User: The target is a response regulator receiver domain: MAKLLLAEDDEFSRDMLVRRLERSGYETLAAPDGREAWRLARLHRPDLILMDLDMPVMDGRTAIRKLKSDPLTSPIPIIVLTAHTSVEDVAGAVGAGCQAYEAKPIVFRRLLERIEGLLQAVRPE

The starting binder is an antibody Fv: VH: QVQLVQSGAEVKKPGSSVKVSCKASGYNIRYHQMHWVRQAPGQGLEWMGVILPFINIGDYNQRFKGRVTITADESTSTAYMELSSLRSEDTAVYYCARTGIRIPAMNYWGQGTLVTVSS VL: DIVMTQTPLSLSVTPGQPASISCRSSRSLDEDEVPDSLHWYLQKPGQSPQLLIYKVSNRFIGVPDRFSGSGSGTDFTLKISRVEAEDVGVYYCSQYLPSSYTFGQGTKLEIK

The two are predicted to dock like this:
């Protein structure tokens, strides 16, 4: 059973998405900001991170950079979730080291496909 | 086996453009970042930019912003780097290199493509 | 941008003797979460670069155990316990940050 970490500052959206992911067979941890996401990732070593780009304390781009630079968490694939779809925002997430991108509003079936695709891609390494 | 095979050497005139291809095999390119790195004769390595083929949007070293475009085509498993407004100092060997997902380093490199810019 | 500074820039080593290459990151002290994800590459004469060590101390597949990496913070070291003729080439450290993959200047290793 794969373990996911969801970083999302909106409590309602966070709780709803956690419930849907757990119903789909994933163990899910949640963080309200990028700093907590980085802390929990170091502590729990999730198999994949879902990262909202717009968060308080530490924004998602900064959080991706931290995760990908930290030897403990750098192996963990990251899917970016965001309502902000400008070319600059997406390029910044790629430059920070993300592996996939999903625009809000989330199409849940498509998100599940991306999660499974990434988890499969990581296995050969 | 992971393999990156680049297009052949090119000779270009100042002011023109060059587009180098990098064909990947032995893995699914979708989720692996592809980097471009160049090396002028007798010089060190210089990072140019990165693409994630899944998104097909590149991020670039600011030194090349406005002149470099990096793209990828999942259907042909090929990444491209295009450098415009060529100058003599752009003479270099251009490498593609992919990172792993769990190994966040350039773990496989293409053979390099010599681009010579001369009048 | 982070500047990666390697020392020495050139080394001549008698076969069988050890070698040590230093890499220092210019990262400011006011960023106490500076990443330690540092990689080492070797470019042998006439070849593409190849990965030696990733994440400071992990040898990539096929790399002999005479190569080792260490360090933390801003200071990192690559060591070769006993240099062999096949080890000649230019060694590069690199560090990753968003929009910046920075290489050191390179250290050329030669056999004496």
């Amino acid at each position: 059973m794969a373990k996911l970490l969801l970083a999302e500052d909106d409590e309602f959206s966070r709780d709803m998405l956690v419930r849907r992911l757990e119903r789909s067979g994933y163990e899910t941890l949640a963080a309200p900001d990028g700093r907590e996401a980085w802390r929990l990732a170091r502590l729990h070593r999730p198999d994949l991170i879902l990262m909202d780009l717009d968060m308080p304390v530490m924004d998602g781009r900064t959080a991706i950079r931290k995760l990908k630079s930290d030897p403990l968490t750098s192996p963990i694939p990251i899917i970016v979730l965001t309502a902000h779809t400008s070319v600059e925002d997406v390029a910044g997430a790629v430059g920070a080291g993300c592996q996939a991108y999903e625009a809000k509003p989330i199409v849940f079936r498509r998100l599940l496909e991306r999660i499974e695709g990434l988890l499969q891609a990581v296995r050969p390494e | 086996q992971v393999q990156l095979v680049q297009s052949g050497a090119e000779v270009k005139k100042p002011g023109s453009s060059v587009k180098v291809s990098c064909k990947a095999s032995g893995y699914n390119i979708r989720y692996h970042q592809m980097h471009w790195v160049r090396q002028a004769p007798g010089q060190g390595l210089e990072w140019m930019g990165v693409i994630l083929p899944f998104i097909n949007i590149g991020d670039y070293n600011q030194r090349f912003k406005g002149r470099v475009t990096i793209t990828a085509d999942e259907s042909t498993s090929t990444a491209y780097m295009e450098l415009s407004s060529l100058r003599s100092e752009d003479t270099a060997v251009y490498y593609c290199a992919r990172t792993g997902i769990r190994i966040p380093a350039m773990n496989y490199w293409g053979q390099g493509t010599l681009v010579t810019v001369s009048s | 941008d982070i500047v990666m500074t390697q020392t020495p820039l050139s080394l001549s080593v008698t076969p069988g003797q050890p070698a040590s290459i230093s890499c220092r990151s210019s990262r400011s002290l006011d960023e106490d979460e500076v990443p330690d994800s540092l990689h080492w590459y070797l470019q042998k004469p006439g070849q593409s670069p190849q990965l030696l060590i990733y994440k400071v101390s992990n040898r990539f597949i096929g790399v002999p155990d005479r190569f080792s990496g260490s360090g933390s913070g801003t200071d990192f070291t690559l060591k070769i316990s006993r240099v062999e003729a096949e080890d000649v080439g230019v060694y590069y450290c690199s560090q990753y940050l968003p929009s910046s993959y920075t290489f050191g200047q390179g250290t050329k290793l030669e056999i004496k």

Where do they meet?

Expert: Every structure and effect described here is a prediction, with no binding measurement behind it. Numbering is sequential along each chain, and binder residues are labelled heavy or light.

The heavy chain covers a largely hydrophobic target surface that includes V90, A91, V94, A100 and Y101, extends along the helix bearing R114, L118 and V122, and reaches P75 and P77. The light chain meets the target backbone at G95 and A96 and a more polar stretch around R65, K66 and S69. Each step mutates the template, meaning the best design so far.

User: What do light E33Y and P35G do in CDR-L1?

Expert: They are predicted to destabilize the complex, so the template stays. Light E33 forms salt bridges with target R35 and K66 and lies against W38, while light P35 rests on target S69. The variant cannot be placed reliably. Lost charge pairing or a floppier loop could each be responsible.

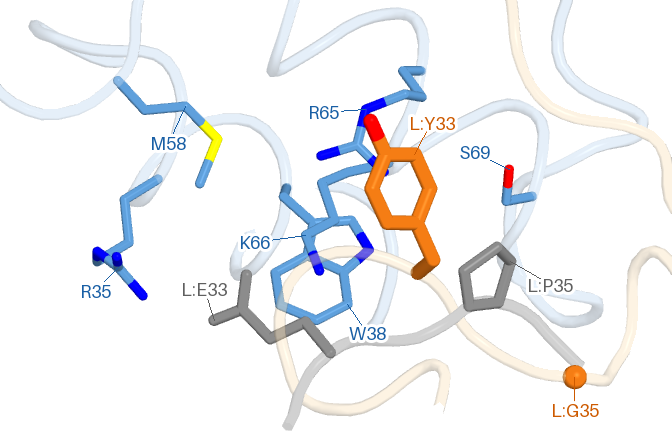
Light E33Y and P35G laid onto the template's pose near target R35, W38, K66 and S69, with old side chains gray, new ones orange and target residues blue. Only one of the repeated predictions is pictured each time, with dashes for its possible hydrogen bonds; the discussion ignores those that don't recur across predictions.

User: What about light L29D, in the same loop?

Expert: This mutation is predicted to stabilize the complex and enters the template. Neither leucine nor aspartate keeps a steady contact with the target, but light V34 gains one with target D70. The benefit may be indirect, through the loop's shape or charge.

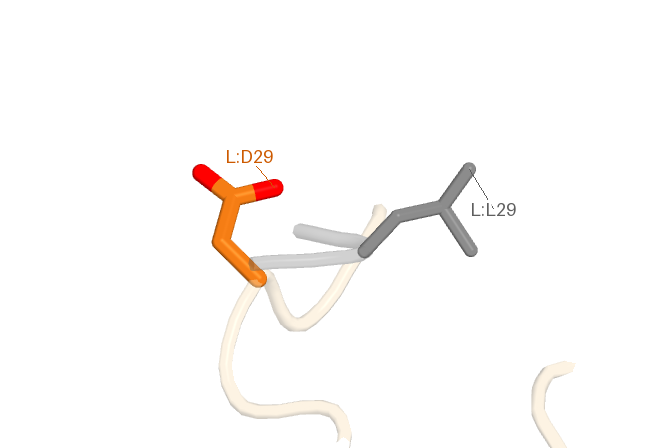
Light L29D, with no target residue near enough to draw.

User: And heavy L52F in CDR-H2 with heavy I101F in CDR-H3?

Expert: The pair is predicted to destabilize the complex greatly and is dropped. Heavy L52 sits against target V94, C98 and Q99, and heavy I101 nestles among target P77, Q99, A121 and V122. With two phenylalanines, no dependable pose emerges. One or both rings may be too bulky for these spaces.

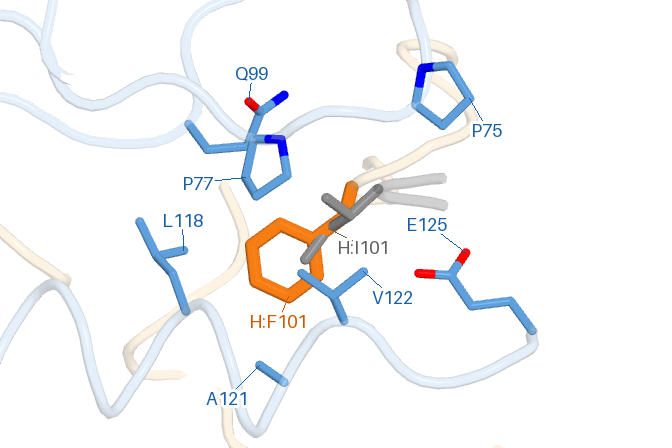
Heavy I101F among target P77, Q99, A121 and V122.

User: How does heavy I57V in CDR-H2 fare?

Expert: Predicted stability is about the same, so the template keeps isoleucine. Valine covers the same target residues, V90 and A91, suggesting that the extra carbon is dispensable. Contacts gained elsewhere, including a backbone hydrogen bond between light S37 and target S69, bring no clear advantage.

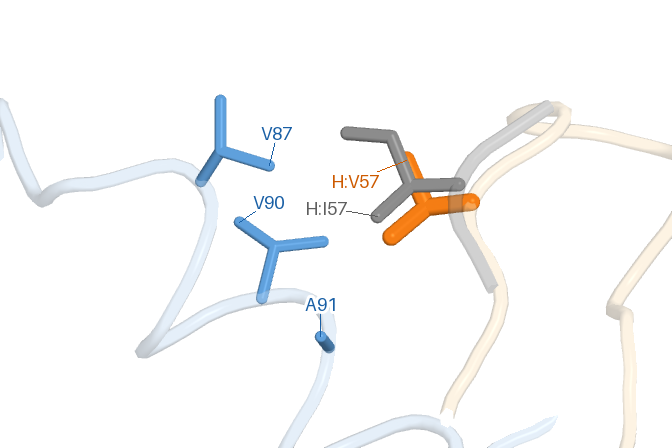
Heavy I57V beside target V87, V90 and A91.

User: What happens next door, with heavy G58I?

Expert: It is predicted to destabilize the complex severely, and glycine stays. Heavy G58 only grazes target A91, and the isoleucine variant has no trustworthy pose. A large branched side chain may crowd this spot or distort the neighboring loop.

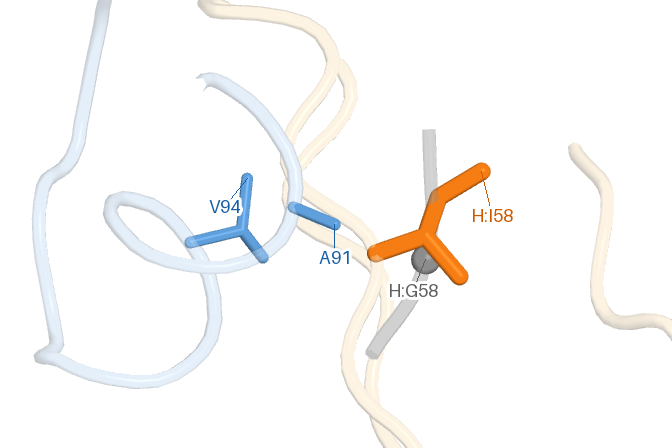
Heavy G58I laid onto the template's pose near target A91 and V94.

User: Suppose a step combines heavy F54Q in CDR-H2 with light S37L in CDR-L1?

Expert: Together they are predicted to stabilize the complex, and both carry forward. Heavy F54 lies against target A100, Y101 and R114. Glutamine keeps the A100 and R114 contacts, and its amide hydrogen-bonds to the Y101 backbone, which a phenyl ring cannot do. Light S37 merely brushes target K68 and S69, whereas the larger leucine settles against both.

Other contacts shift too: light K55 gains a hydrogen bond to the target P71 backbone, and heavy I55 leaves target V90. This step cannot divide the credit between the mutations.

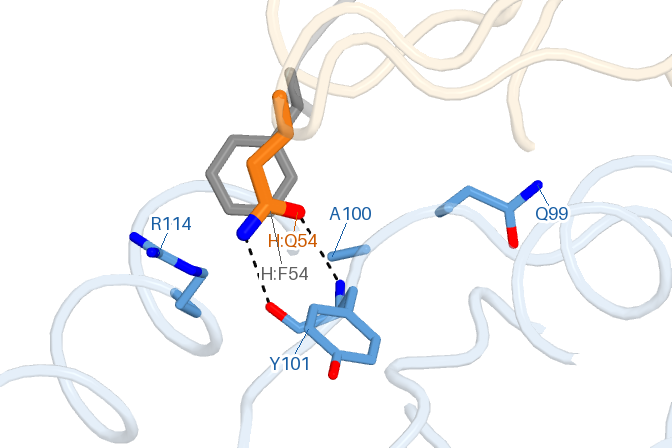
Heavy F54Q with target Q99, A100, Y101 and R114.

User: What comes of heavy G58A with light D36S in CDR-L1?

Expert: This pair is predicted to stabilize the complex and joins the template. Alanine, like glycine, only skims target A91, though neighboring heavy D59 now rests against it. Light D36 has a backbone hydrogen bond with target S69 and a contact with P71, and serine keeps neither. Light L37 also loses touch with target K68. The contacts do not readily explain the gain, but heavy position 58 apparently has room for a methyl group.

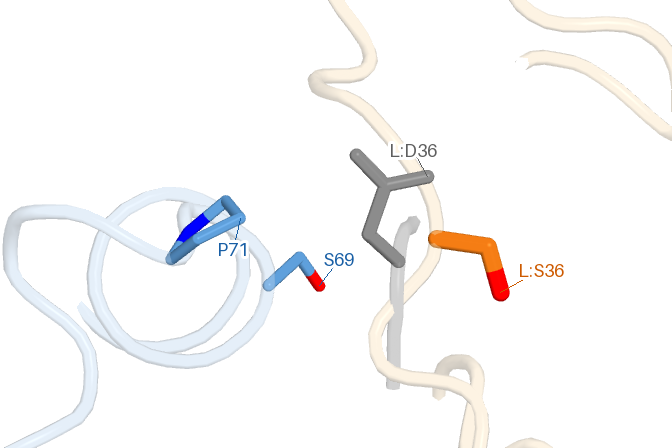
Light D36S near target S69 and P71.

User: How about heavy H32W in CDR-H1 with heavy L52R?

Expert: They are predicted to destabilize the complex sharply, so neither is kept. Heavy H32 hardly reaches target E125, while heavy L52 now lies against target V94, Q99 and A100. The variant's placement is uncertain. Burying a charge on that mostly nonpolar patch could be costly, as could fitting in the tryptophan.

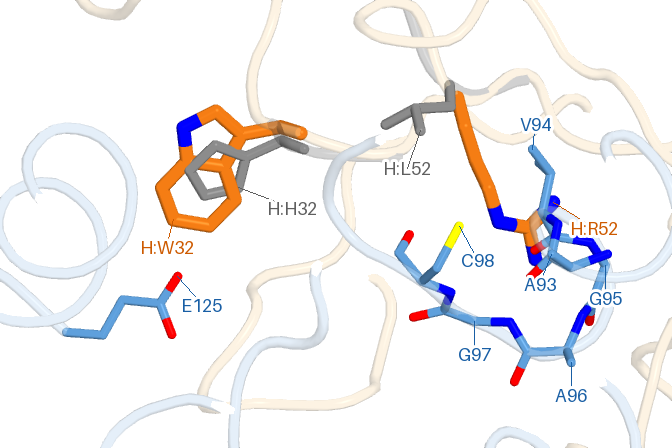
Heavy L52R and H32W laid onto the template's pose near target V94, G97, C98 and E125.

User: What if heavy Q54F is paired with light Y96F in CDR-L3?

Expert: That step is predicted to destabilize the complex, and the template stands. Heavy F54 still touches target A100 and R114 but lacks the hydrogen bond to the Y101 backbone. Light F96 loses tyrosine's hydrogen bond to the target G95 backbone and has no lasting contact. Either loss might matter, and this step alone cannot separate them.

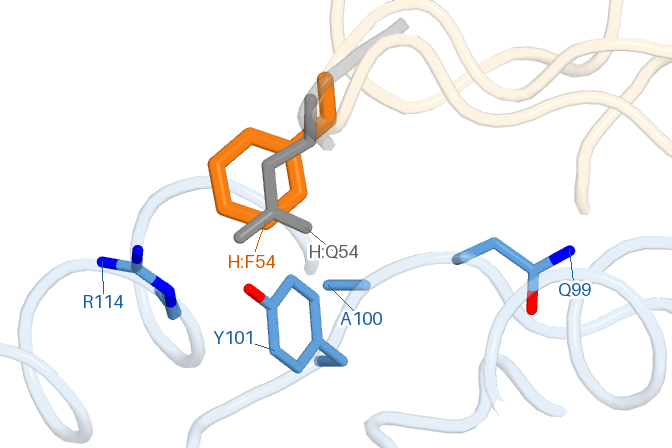
Heavy Q54F with target Q99, A100, Y101 and R114.

User: And heavy R30Q in CDR-H1 with heavy P104A in CDR-H3?

Expert: These mutations are predicted to stabilize the complex, and the template takes both. Heavy R30 puts a positive charge close to target R114, whereas neutral glutamine hydrogen-bonds to that arginine. Heavy A104 gives up proline's contact with target S74. Trading repulsion for a hydrogen bond is a plausible explanation, although neither mutation is tested alone.

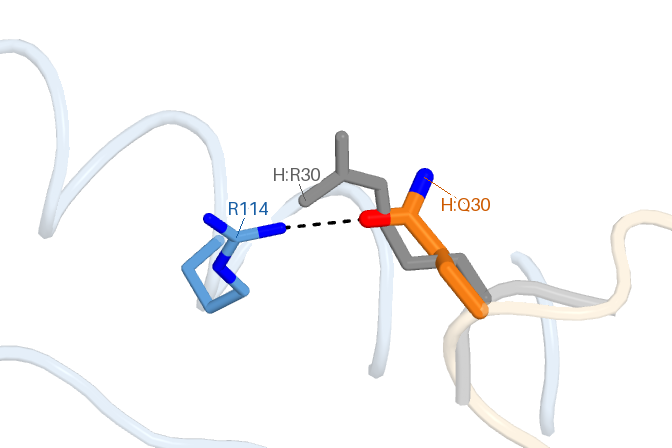
Heavy R30Q beside target R114.

User: What is the effect of heavy A58L with light V34R in CDR-L1?

Expert: The combination is predicted to destabilize the complex greatly and is discarded. Leucine makes no more of target A91 than alanine does, and heavy D59 loses its contact there. Light V34 rests on target S69, but arginine finds no steady partner. Bulk at heavy 58 would fit the G58I result, though added positive charge near the target's basic stretch may also hurt.

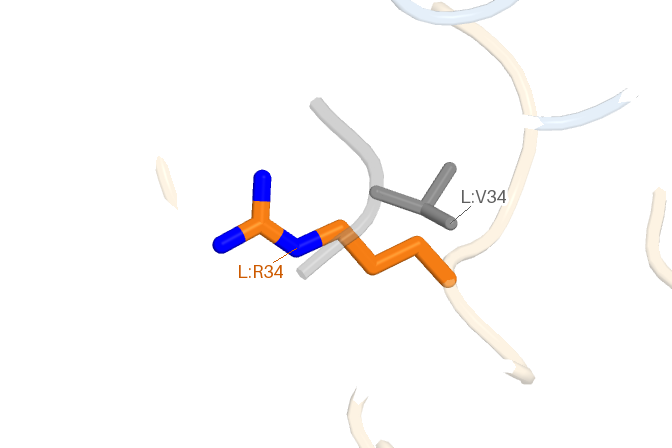
Light V34R, with the old binder laid onto the new pose and no target residue near enough to draw.

User: What does heavy I57V do alongside light E31D in CDR-L1?

Expert: The complex is predicted to be about as stable as before, so neither is adopted. Heavy V57 touches target V94 as well as V90 and A91, and light P98 picks up target A96, without evident benefit. Light 31 keeps its charge and has no steady target contact in either form.

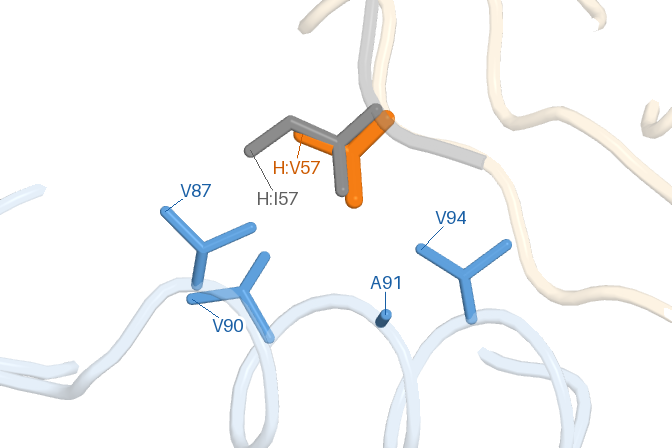
Heavy I57V near target V87, V90, A91 and V94.

User: And light E31D with heavy R102K in CDR-H3?

Expert: No real change in stability is predicted, and the template holds. Lysine, like arginine, lies along target P75, V122 and E125, and the hydrogen bond from its backbone to E125 persists. Either long, basic side chain seems to serve. Light 31 again has no steady partner.

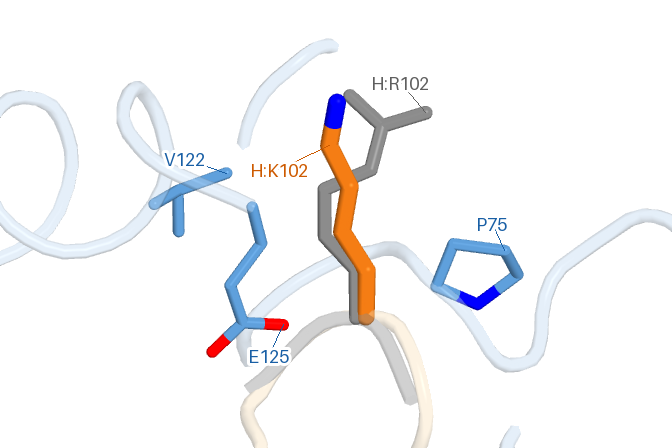
Heavy R102K against target P75, V122 and E125.

User: How do light P35D and Y96F fare together?

Expert: They leave predicted stability roughly level and are not carried forward. Light P35 only brushes target S69 and P71, and aspartate holds neither. Light V34 also slips off target S69. In this template light Y96 hydrogen-bonds to the target backbone at G95, A96 and G97, while phenylalanine just grazes A96. The contacts do not explain why these losses cost so little.

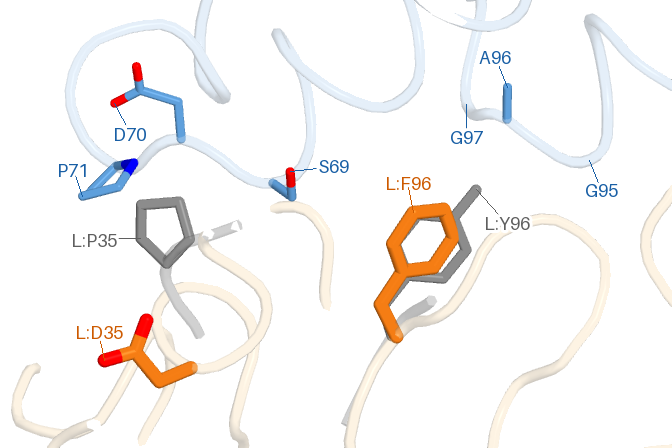
Light Y96F and P35D near target S69, P71, G95, A96 and G97.

User: What about light Y96F alone?

Expert: It is predicted to be essentially neutral, so tyrosine stays. The hydrogen bonds to the backbone vanish, leaving glancing contacts with target K68, S69, G95 and A96, while heavy Y31 gains a hydrogen bond to target R114. The hydroxyl's bonds may only repay the cost of taking it out of water. This points to heavy Q54F as the likelier cause of the setback when the two are paired, although the template differs.

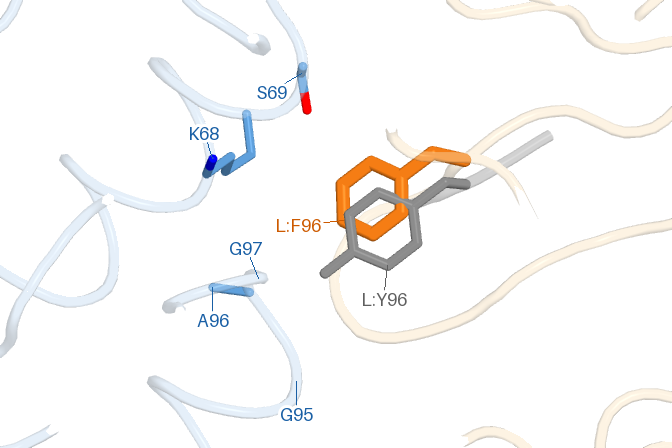
Light Y96F with target K68, S69, G95, A96 and G97.

User: And heavy R102K combined with light Y96F?

Expert: Predicted stability again hardly moves, and the template is unchanged. Heavy K102 preserves the contacts with target P75, V122 and E125. Light F96 rests on target A96 without tyrosine's hydrogen bonds. These conservative mutations appear to be tolerated together.

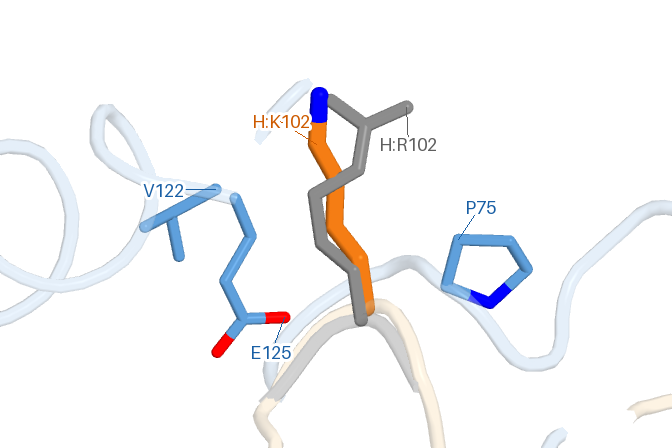
Heavy R102K beside target P75, V122 and E125.

User: Which design comes out best overall?

Expert: The best design is this one: VH: QVQLVQSGAEVKKPGSSVKVSCKASGYNIQYHQMHWVRQAPGQGLEWMGVILPQINIADYNQRFKGRVTITADESTSTAYMELSSLRSEDTAVYYCARTGIRIAAMNYWGQGTLVTVSS VL: DIVMTQTPLSLSVTPGQPASISCRSSRSDDEDEVPSLLHWYLQKPGQSPQLLIYKVSNRFIGVPDRFSGSGSGTDFTLKISRVEAEDVGVYYCSQYLPSSYTFGQGTKLEIK

It carries heavy R30Q, F54Q, G58A and P104A, and light L29D, D36S and S37L. Together they are predicted to stabilize the complex greatly relative to the start, and the interface is modelled with confidence.

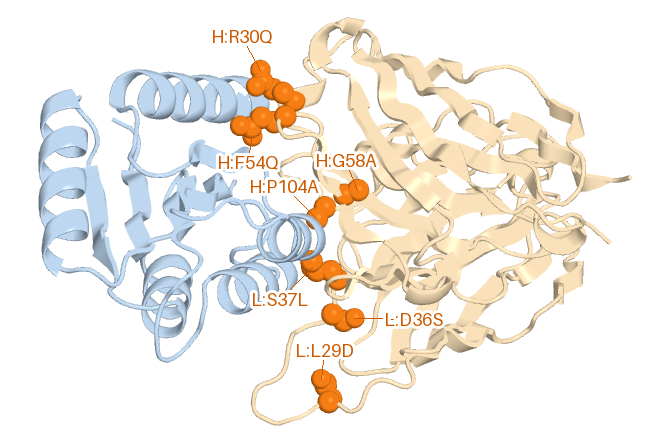
The whole final complex, with the target pale blue, the binder pale orange and side chains that differ from the start as orange spheres.

User: What does this target want from a binder?

Expert: The predictions favor moderately sized aliphatic side chains on its hydrophobic surface: heavy L52 on target V94 and A100, heavy I101 between target P77 and V122, and isoleucine or valine at heavy 57. Heavy Y31, Q33 and I55 also line the interface, though no step tests them. Heavy 102 accepts arginine or lysine, and light 96 tyrosine or phenylalanine.

Near target R114, they favor neutral hydrogen-bonding side chains, with heavy Q30 reaching that arginine and heavy Q54 the target Y101 backbone. Light L37 supplies packing against target K68 and S69. Each of these three arrives with a partner mutation, so its share is inferred. Aspartate at light 29 helps on its own, apparently indirectly.

The predictions argue for keeping heavy 58 as small as glycine or alanine. Less certainly, because the evidence comes from pairs, they argue against aromatic bulk at heavy 32, 52 and 101, arginine at heavy 30, heavy 52 or light 34, and giving up the acidic side chain at light 33.